Q: The target is a DUF3168 domain-containing protein: MSFESDLSTLLKTICVRTFPDVAPSGTAAPFIAWQGLGGVTLRALDNTPADKRNTYMQVAVYSLTRAESLTKIRAAEDAICASAAWIARPMGEPITTYEDDTKLYGAIQRFSIWAAR

The starting antibody Fv, numbered sequentially along each chain, is: VH: QVQLQQSGPRLVRPSQTLSLTCAISGDSVSNTYAAWSWIRQSPSRGLEWLGRTYYINEWENDYAVSVKSRITVNPDTSRNQFTLQLNSVTPEDTALYYCARMLLGSPPYEYDPSDYWGQGTLVTVSS VL: QSALTQPASVSGSPGQSITISCTGTSSDVRYFIKVNWYQQHPDKAPKVLLYEVSKRASGVSSRFSGSKSGNTASLTISGLQAEDQADYHCSSLVNGDTWVFGGGTKLTVL

The predicted pose of the binder on its target:
Amino acid sequence: MSFESDLSTLLKTICVRTFPDVAPSGTAAPFIAWQGLGGVTLRALDNTPADKRNTYMQVAVYSLTRAESLTKIRAAEDAICASAAWIARPMGEPITTYEDDTKLYGAIQRFSIWAAR
Amino acid sequence: QVQLQQSGPRLVRPSQTLSLTCAISGDSVSNTYAAWSWIRQSPSRGLEWLGRTYYINEWENDYAVSVKSRITVNPDTSRNQFTLQLNSVTPEDTALYYCARMLLGSPPYEYDPSDYWGQGTLVTVSS
Amino acid sequence: QSALTQPASVSGSPGQSITISCTGTSSDVRYFIKVNWYQQHPDKAPKVLLYEVSKRASGVSSRFSGSKSGNTASLTISGLQAEDQADYHCSSLVNGDTWVFGGGTKLTVL
Repeated sequence: MSFESDLSTLLKTICVRTFPDVAPSGTAAPFIAWQGLGGVTLRALDNTPADKRNTYMQVAVYSLTRAESLTKIRAAEDAICASAAWIARPMGEPITTYEDDTKLYGAIQRFSIWAAR
Repeated sequence: QVQLQQSGPRLVRPSQTLSLTCAISGDSVSNTYAAWSWIRQSPSRGLEWLGRTYYINEWENDYAVSVKSRITVNPDTSRNQFTLQLNSVTPEDTALYYCARMLLGSPPYEYDPSDYWGQGTLVTVSS
Repeated sequence: QSALTQPASVSGSPGQSITISCTGTSSDVRYFIKVNWYQQHPDKAPKVLLYEVSKRASGVSSRFSGSKSGNTASLTISGLQAEDQADYHCSSLVNGDTWVFGGGTKLTVL
């Protein structure tokens, strides 16, 4: 199936409440949202597509506690980087946030992922 | 205190549908921090998770691959219970069937232990 | 075939420590994030001992501990007592949405 479907299935091993882009309003914490941020487009010198596609992927964990958000984003990094389905690198350590409106702690991390076209 | 009470027939003929009910007290079947599961046990296969139902933003189901084509797990919010329906049974479906609550990543529990179990129902599939 | 392999039986004497292993049959280590352990006495439903590899359920003695290395999780029982004689089951999440159990281990206290 698609790279996105495989990523969603992987993230559900960390948290069953996993959604593309944004969680529906009223979703109970903890939950994970993932979204594509583009990526590097690569073509051969003859302008044919490369055999792989690069995607920059943002993964965000939201929780009632800072500790849980960090624990889960670190588990997500380990799972993403260990997967045989693609080649992935973190693009930095997690960024932590706090959402005043919902009272949730967020941990957000980005990955450069190379998967089959 | 959460209690799960099972009911249903103990003898089912091959090719028929096995149906069991699990009544919940001390919690709601609609509790968004819980999933409601069916698990069976036999000497030859040990414990075997069959499937679950749960409510996040709508009712969702997850089923084991081995039974996915034959199984349905349904909530009944008006009676605060959930059911197992397993179609087209064979003698290999003979087992002790349990219902259980399975936690869904809620504080203080982060992941999915099956923490309350029903009493078990031995179902025999035989002609 | 179970996706999780446990020894069929283990024995020990009172006061000893014993360890029961639970090994995934796949090289995909993702599902060993969520390993649970259950104790089952004869004619009783299973009772959760450990969840998330090493966290003890409420009321479970500190004699029960858990660990994980690679695709193998371990349950250790220290100070073995007669009432520890039971079946022990590991379970883990696979594919984000399904749970599997190991084949179970019968512990005999000599």

A: All structures and binding outcomes here are computed predictions, not measurements.

Q: Is heavy-chain Y to E at position 111, with light-chain K to G at position 34, a favourable change?

A: No, it is predicted to be unfavourable, so the starting design remains the current lead. Heavy-chain Y111 has no stable target contact, and light-chain K34 only grazes target T13 and I14. The mutant cannot be placed reliably, leaving the loss unexplained.

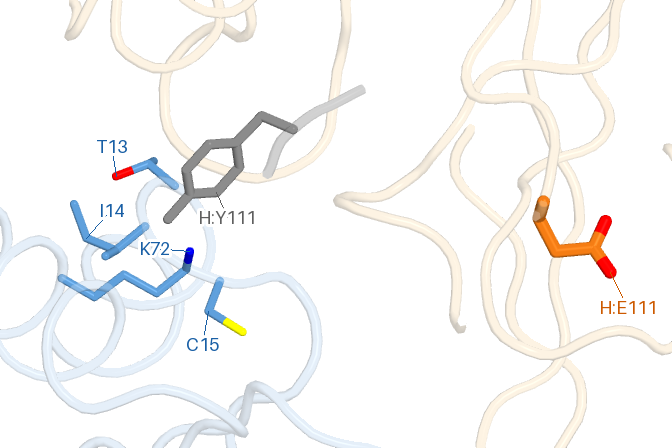
Heavy-chain Y to E at position 111 is overlaid on the earlier pose, old side chain gray and new orange, with target T13, I14, C15 and K72 in blue. In every panel, a dashed line is a polar contact in that particular model; the text counts only contacts that most of the models share.

Q: I only have budget for mutants predicted to bind better. Does heavy-chain G to D at position 105, with S to Q at 114, qualify?

A: It qualifies; predicted binding rises sharply, and this becomes the current lead. Heavy-chain G105 merely brushes target R17 and P30, whereas the aspartate rests against target C15 and V16, hydrogen-bonds to the V16 backbone and forms a salt bridge with K72. Heavy-chain P108 also gains contact with target L64, and light-chain K34 with target I14. Position 114 makes no steady contact either way, so the new charge pairing is the likelier cause, though neither substitution is tested alone.

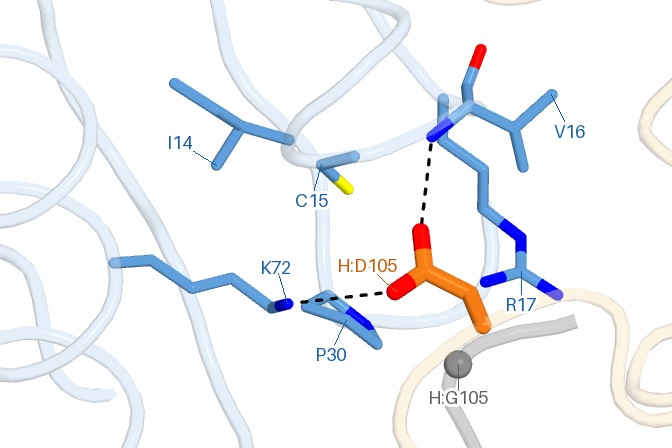
Heavy-chain G to D at position 105 is shown with target C15, V16, R17 and K72.

Q: Are heavy-chain T to D at position 32 and N to H at 57, with light-chain N to H at 95, harmful or helpful?

A: Harmful, the prediction suggests. Heavy-chain D32 keeps the backbone hydrogen bond to target R17, and H57 keeps the contacts with target P24 and T27 while adding F19. Light-chain position 95 stays marginal. However, heavy-chain Y33 loses its hydrogen bond to the target A29 backbone, and light-chain K34 its packing against target I14, which may outweigh the gain.

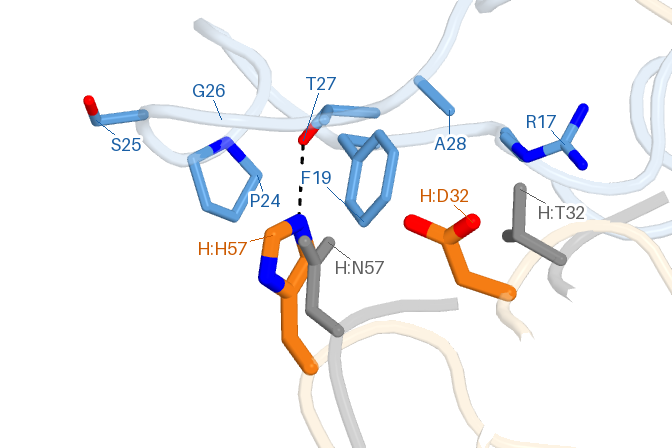
Heavy-chain N to H at position 57 and T to D at 32 appear with target R17, F19, P24 and T27.

Q: Is weaker binding predicted for heavy-chain Y to N at position 33, I to M at 56 and P to V at 108?

A: Yes, much weaker binding is predicted. In the current lead, heavy-chain Y33 lies against target R17 and bonds to the A29 backbone, I56 covers target V16 and R17, and P108 meets target L64. The mutant has no dependable pose, but asparagine plausibly lacks tyrosine's reach and broad face.

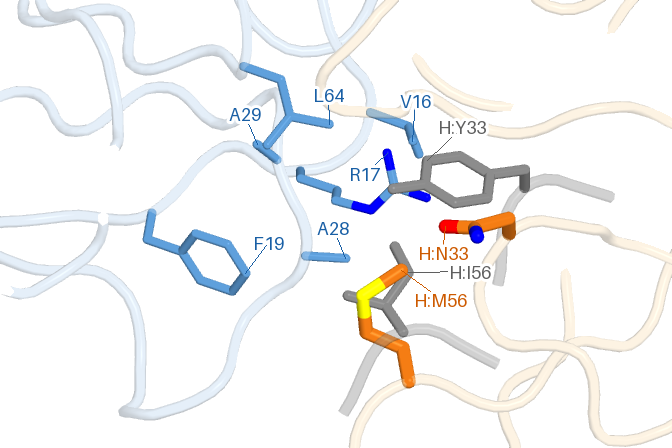
Heavy-chain I to M at position 56 and Y to N at 33 are overlaid on the earlier pose with target V16, R17 and A29.

Q: How does the mutant with heavy-chain R to Y at position 52 and Y to E at 54 compare with the current lead?

A: It is modelled to bind far more weakly, with an uncertain placement. In the current lead, heavy-chain Y54 sits against target V16, which R52 just skims. Trading an aromatic ring for a carboxylate probably suits that nonpolar valine poorly.

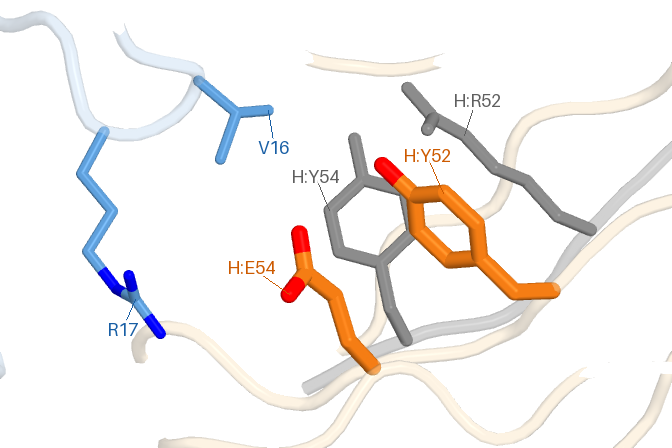
Heavy-chain Y to E at position 54 and R to Y at 52 are shown with target V16 and R17.

Q: Are heavy-chain A to F at position 34 and N to G at 57, with light-chain K to G at 34, expected to strengthen binding?

A: No, they are expected to weaken it greatly. Heavy-chain A34 has no lasting contact, but N57 touches target P24 and hydrogen-bonds to T27. Light-chain K34 leans on target I14 and bonds to its backbone. No reliable pose emerges, though the glycines presumably forfeit those side-chain interactions.

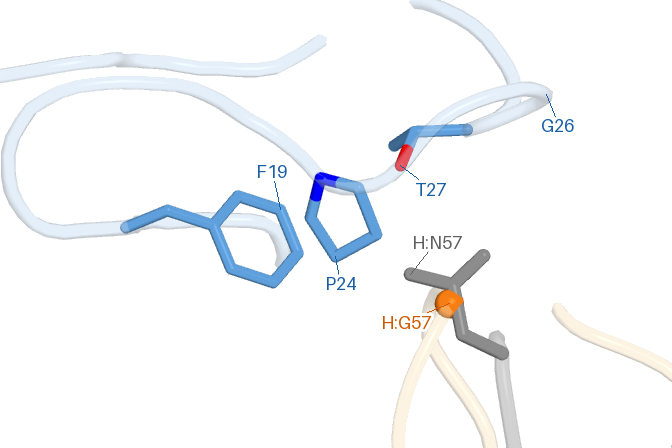
Heavy-chain N to G at position 57 appears with target F19, P24 and T27.

Q: Is heavy-chain Y to W at position 33, with I to D at 56, favourable?

A: No, it is predicted to be highly unfavourable, and its pose is unresolved. Tryptophan lacks the hydroxyl that probably links heavy-chain Y33 to target A29. Aspartate might pair with target R17, but gives up isoleucine's nonpolar contact with target V16.

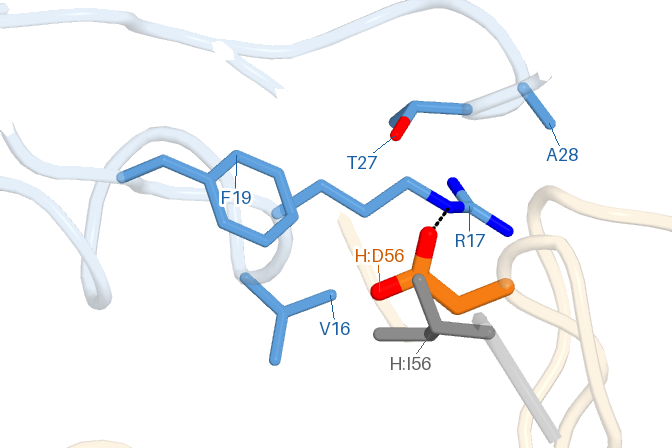
Heavy-chain I to D at position 56 is shown with target V16, R17 and F19.

Q: Do heavy-chain T to H at position 32 and Y to E at 33, with light-chain K to N at 34, earn a place in my budget?

A: They don't; computed binding drops steeply. The original residues hydrogen-bond to target R17, A29 and I14, respectively. Without a trustworthy pose the cause is unclear, though losing the tyrosine and shortening the lysine could both contribute.

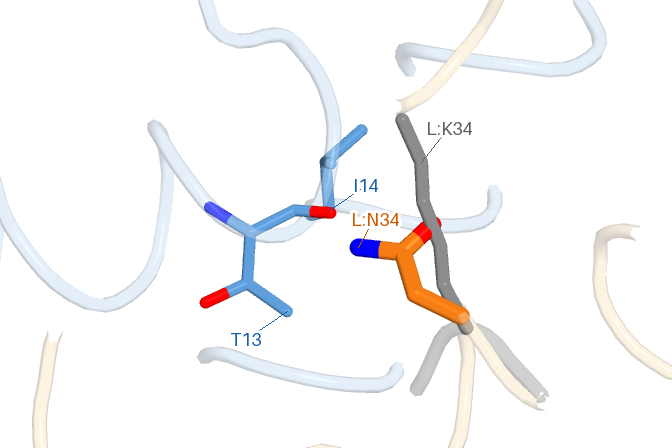
Light-chain K to N at position 34 is overlaid on the earlier pose with target T13 and I14.

Q: Is heavy-chain N to G at position 57, with light-chain I to A at 33 and W to F at 99, harmful or helpful?

A: Very harmful, by prediction. Light-chain I33 nestles against target T13 and I14, while W99 makes no consistent contact. The mutant's placement is uncertain, but alanine offers less nonpolar surface, and glycine removes the heavy-chain side chain facing target P24 and T27.

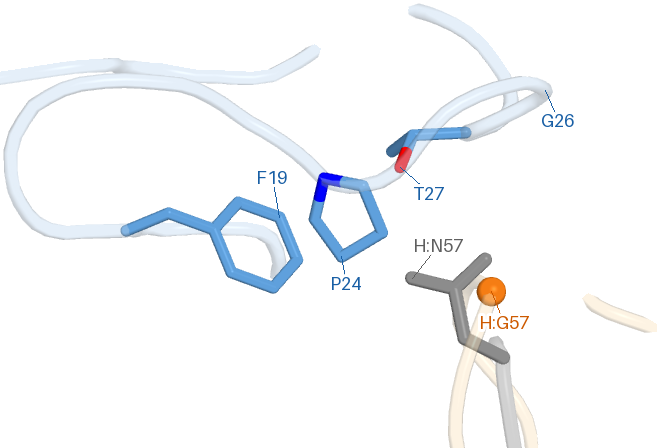
Heavy-chain N to G at position 57 is drawn with target P24, G26 and T27.

Q: Is heavy-chain N to E at position 57, with light-chain R to V at 30, expected to bind less well than the current lead?

A: Yes, weaker binding is predicted. Heavy-chain E57 still touches target P24 but loses the hydrogen bond to T27. Light-chain V30 retains target L10 but lacks arginine's salt bridge to target D6 and contact with T9. Either polar loss could matter.

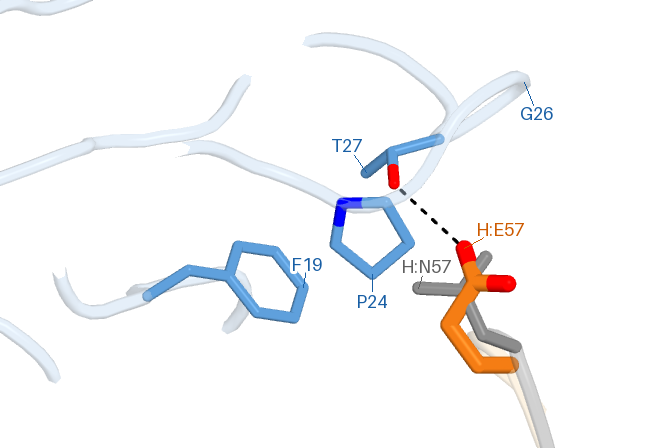
Heavy-chain N to E at position 57 appears with target F19, P24 and T27.

Q: Describe how heavy-chain L to W at position 104, with light-chain K to N at 34, affects binding.

A: The mutant is predicted to bind more weakly than the current lead. Tryptophan meets target V16 as leucine does, gaining no new partner. Light-chain N34 loses lysine's hold on target I14 and only brushes T13, suggesting it is too short.

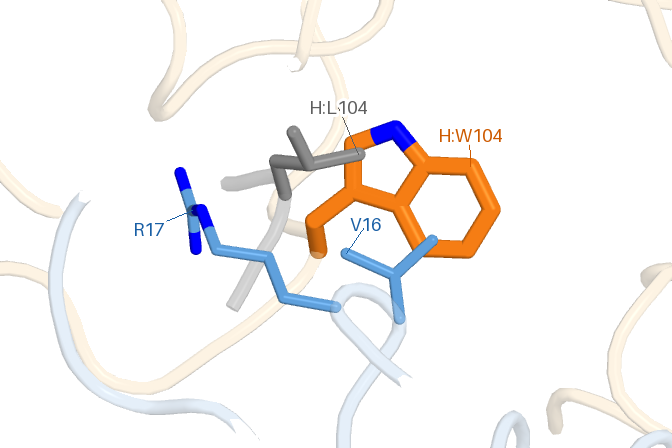
Heavy-chain L to W at position 104 is shown with target V16 and R17.

Q: Is heavy-chain N to W at position 57, with light-chain R to F at 30, expected to strengthen binding?

A: No, modelled binding is far weaker. The rings keep contact with target P24 and L10, respectively, but the hydrogen bond to target T27, salt bridge to D6 and contact with T9 disappear. Aromatic bulk seems a poor replacement for these interactions.

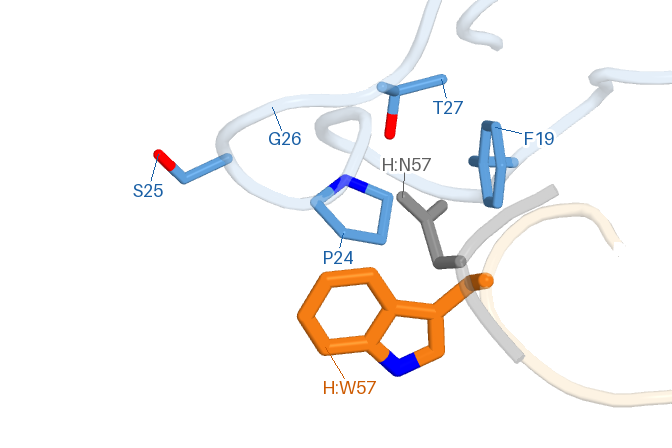
Heavy-chain N to W at position 57 is drawn with target F19, P24 and T27.

Q: Are heavy-chain M to I at position 102, L to M at 104 and Y to E at 111 favourable?

A: Yes, they are predicted to be favourable, and this becomes the current lead. Heavy-chain M104 keeps leucine's contact with target V16, while positions 102 and 111 have no steady partner before or after. Heavy-chain D105 exchanges its contacts with target C15 and V16 for packing against P30 and a salt bridge to R17, retaining K72. The loop may settle differently, but no single substitution can take the credit.

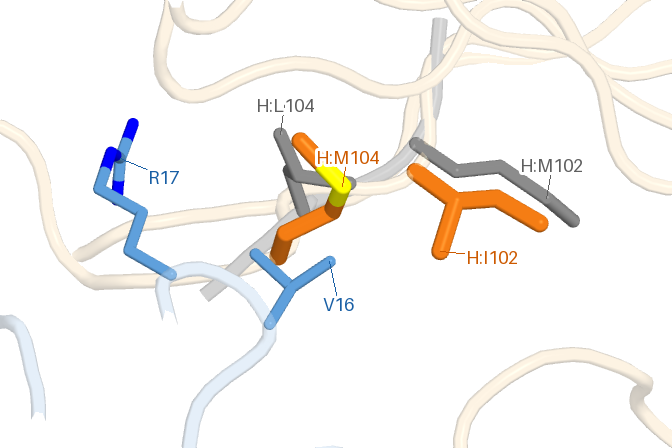
Heavy-chain L to M at position 104 and M to I at 102 appear with target V16 and R17.

Q: Do light-chain R to W at position 30, N to Q at 95 and G to Y at 96 qualify for my budget?

A: They don't; predicted binding falls sharply. Light-chain R30 has no stable contact in the current lead, and tryptophan gains target L10 and T13. However, light-chain position 95 loses target T9, position 96 loses its backbone hydrogen bond to target T13, and light-chain I33 no longer rests on T13. Larger side chains may crowd this target helix.

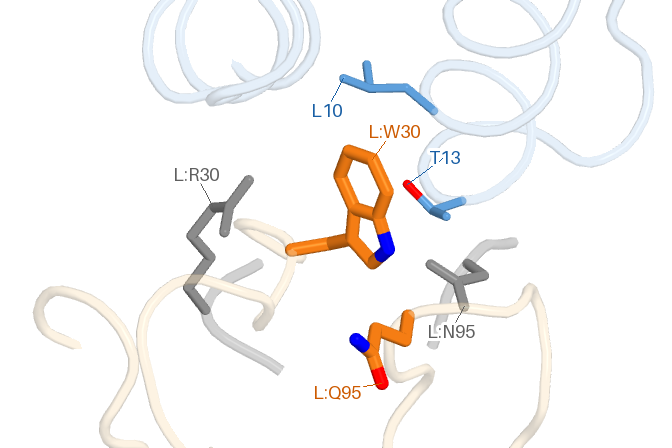
Light-chain R to W at position 30 and N to Q at 95 appear with target L10 and T13, the old binder overlaid on the new pose.

Q: Which design comes out best overall?

A: The one carrying heavy-chain M to I at position 102, L to M at 104, G to D at 105, Y to E at 111 and S to Q at 114. Its interface is confidently modelled, and it is predicted to bind far better than the start: VH: QVQLQQSGPRLVRPSQTLSLTCAISGDSVSNTYAAWSWIRQSPSRGLEWLGRTYYINEWENDYAVSVKSRITVNPDTSRNQFTLQLNSVTPEDTALYYCARILMDSPPYEEDPQDYWGQGTLVTVSS VL: QSALTQPASVSGSPGQSITISCTGTSSDVRYFIKVNWYQQHPDKAPKVLLYEVSKRASGVSSRFSGSKSGNTASLTISGLQAEDQADYHCSSLVNGDTWVFGGGTKLTVL

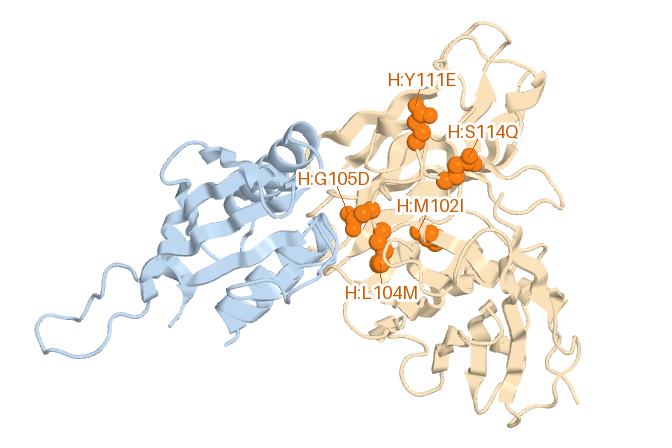
The final complex shows the target in pale blue and the binder in pale orange, with side chains changed from the start as orange spheres.

Q: What does this target want from a binder?

A: The predictions favour an aspartate at heavy-chain position 105, pairing with target R17 and K72. They favour nonpolar surface around target V16, from heavy-chain Y54, I56 and M104, and against target L64, from heavy-chain P108. Heavy-chain T32, Y33 and N57 supply hydrogen bonds to target R17, A29 and T27. Along the target helix bearing T9, T13 and I14, they favour nonpolar light-chain I33 and L93, a long hydrogen-bond donor in K34, and compact N95 and G96.

They argue against acids at heavy-chain positions 54 and 56, added bulk against that helix, and replacing heavy-chain Y33, heavy-chain N57 or light-chain K34. Because every mutant combines substitutions, each of these preferences remains an inference.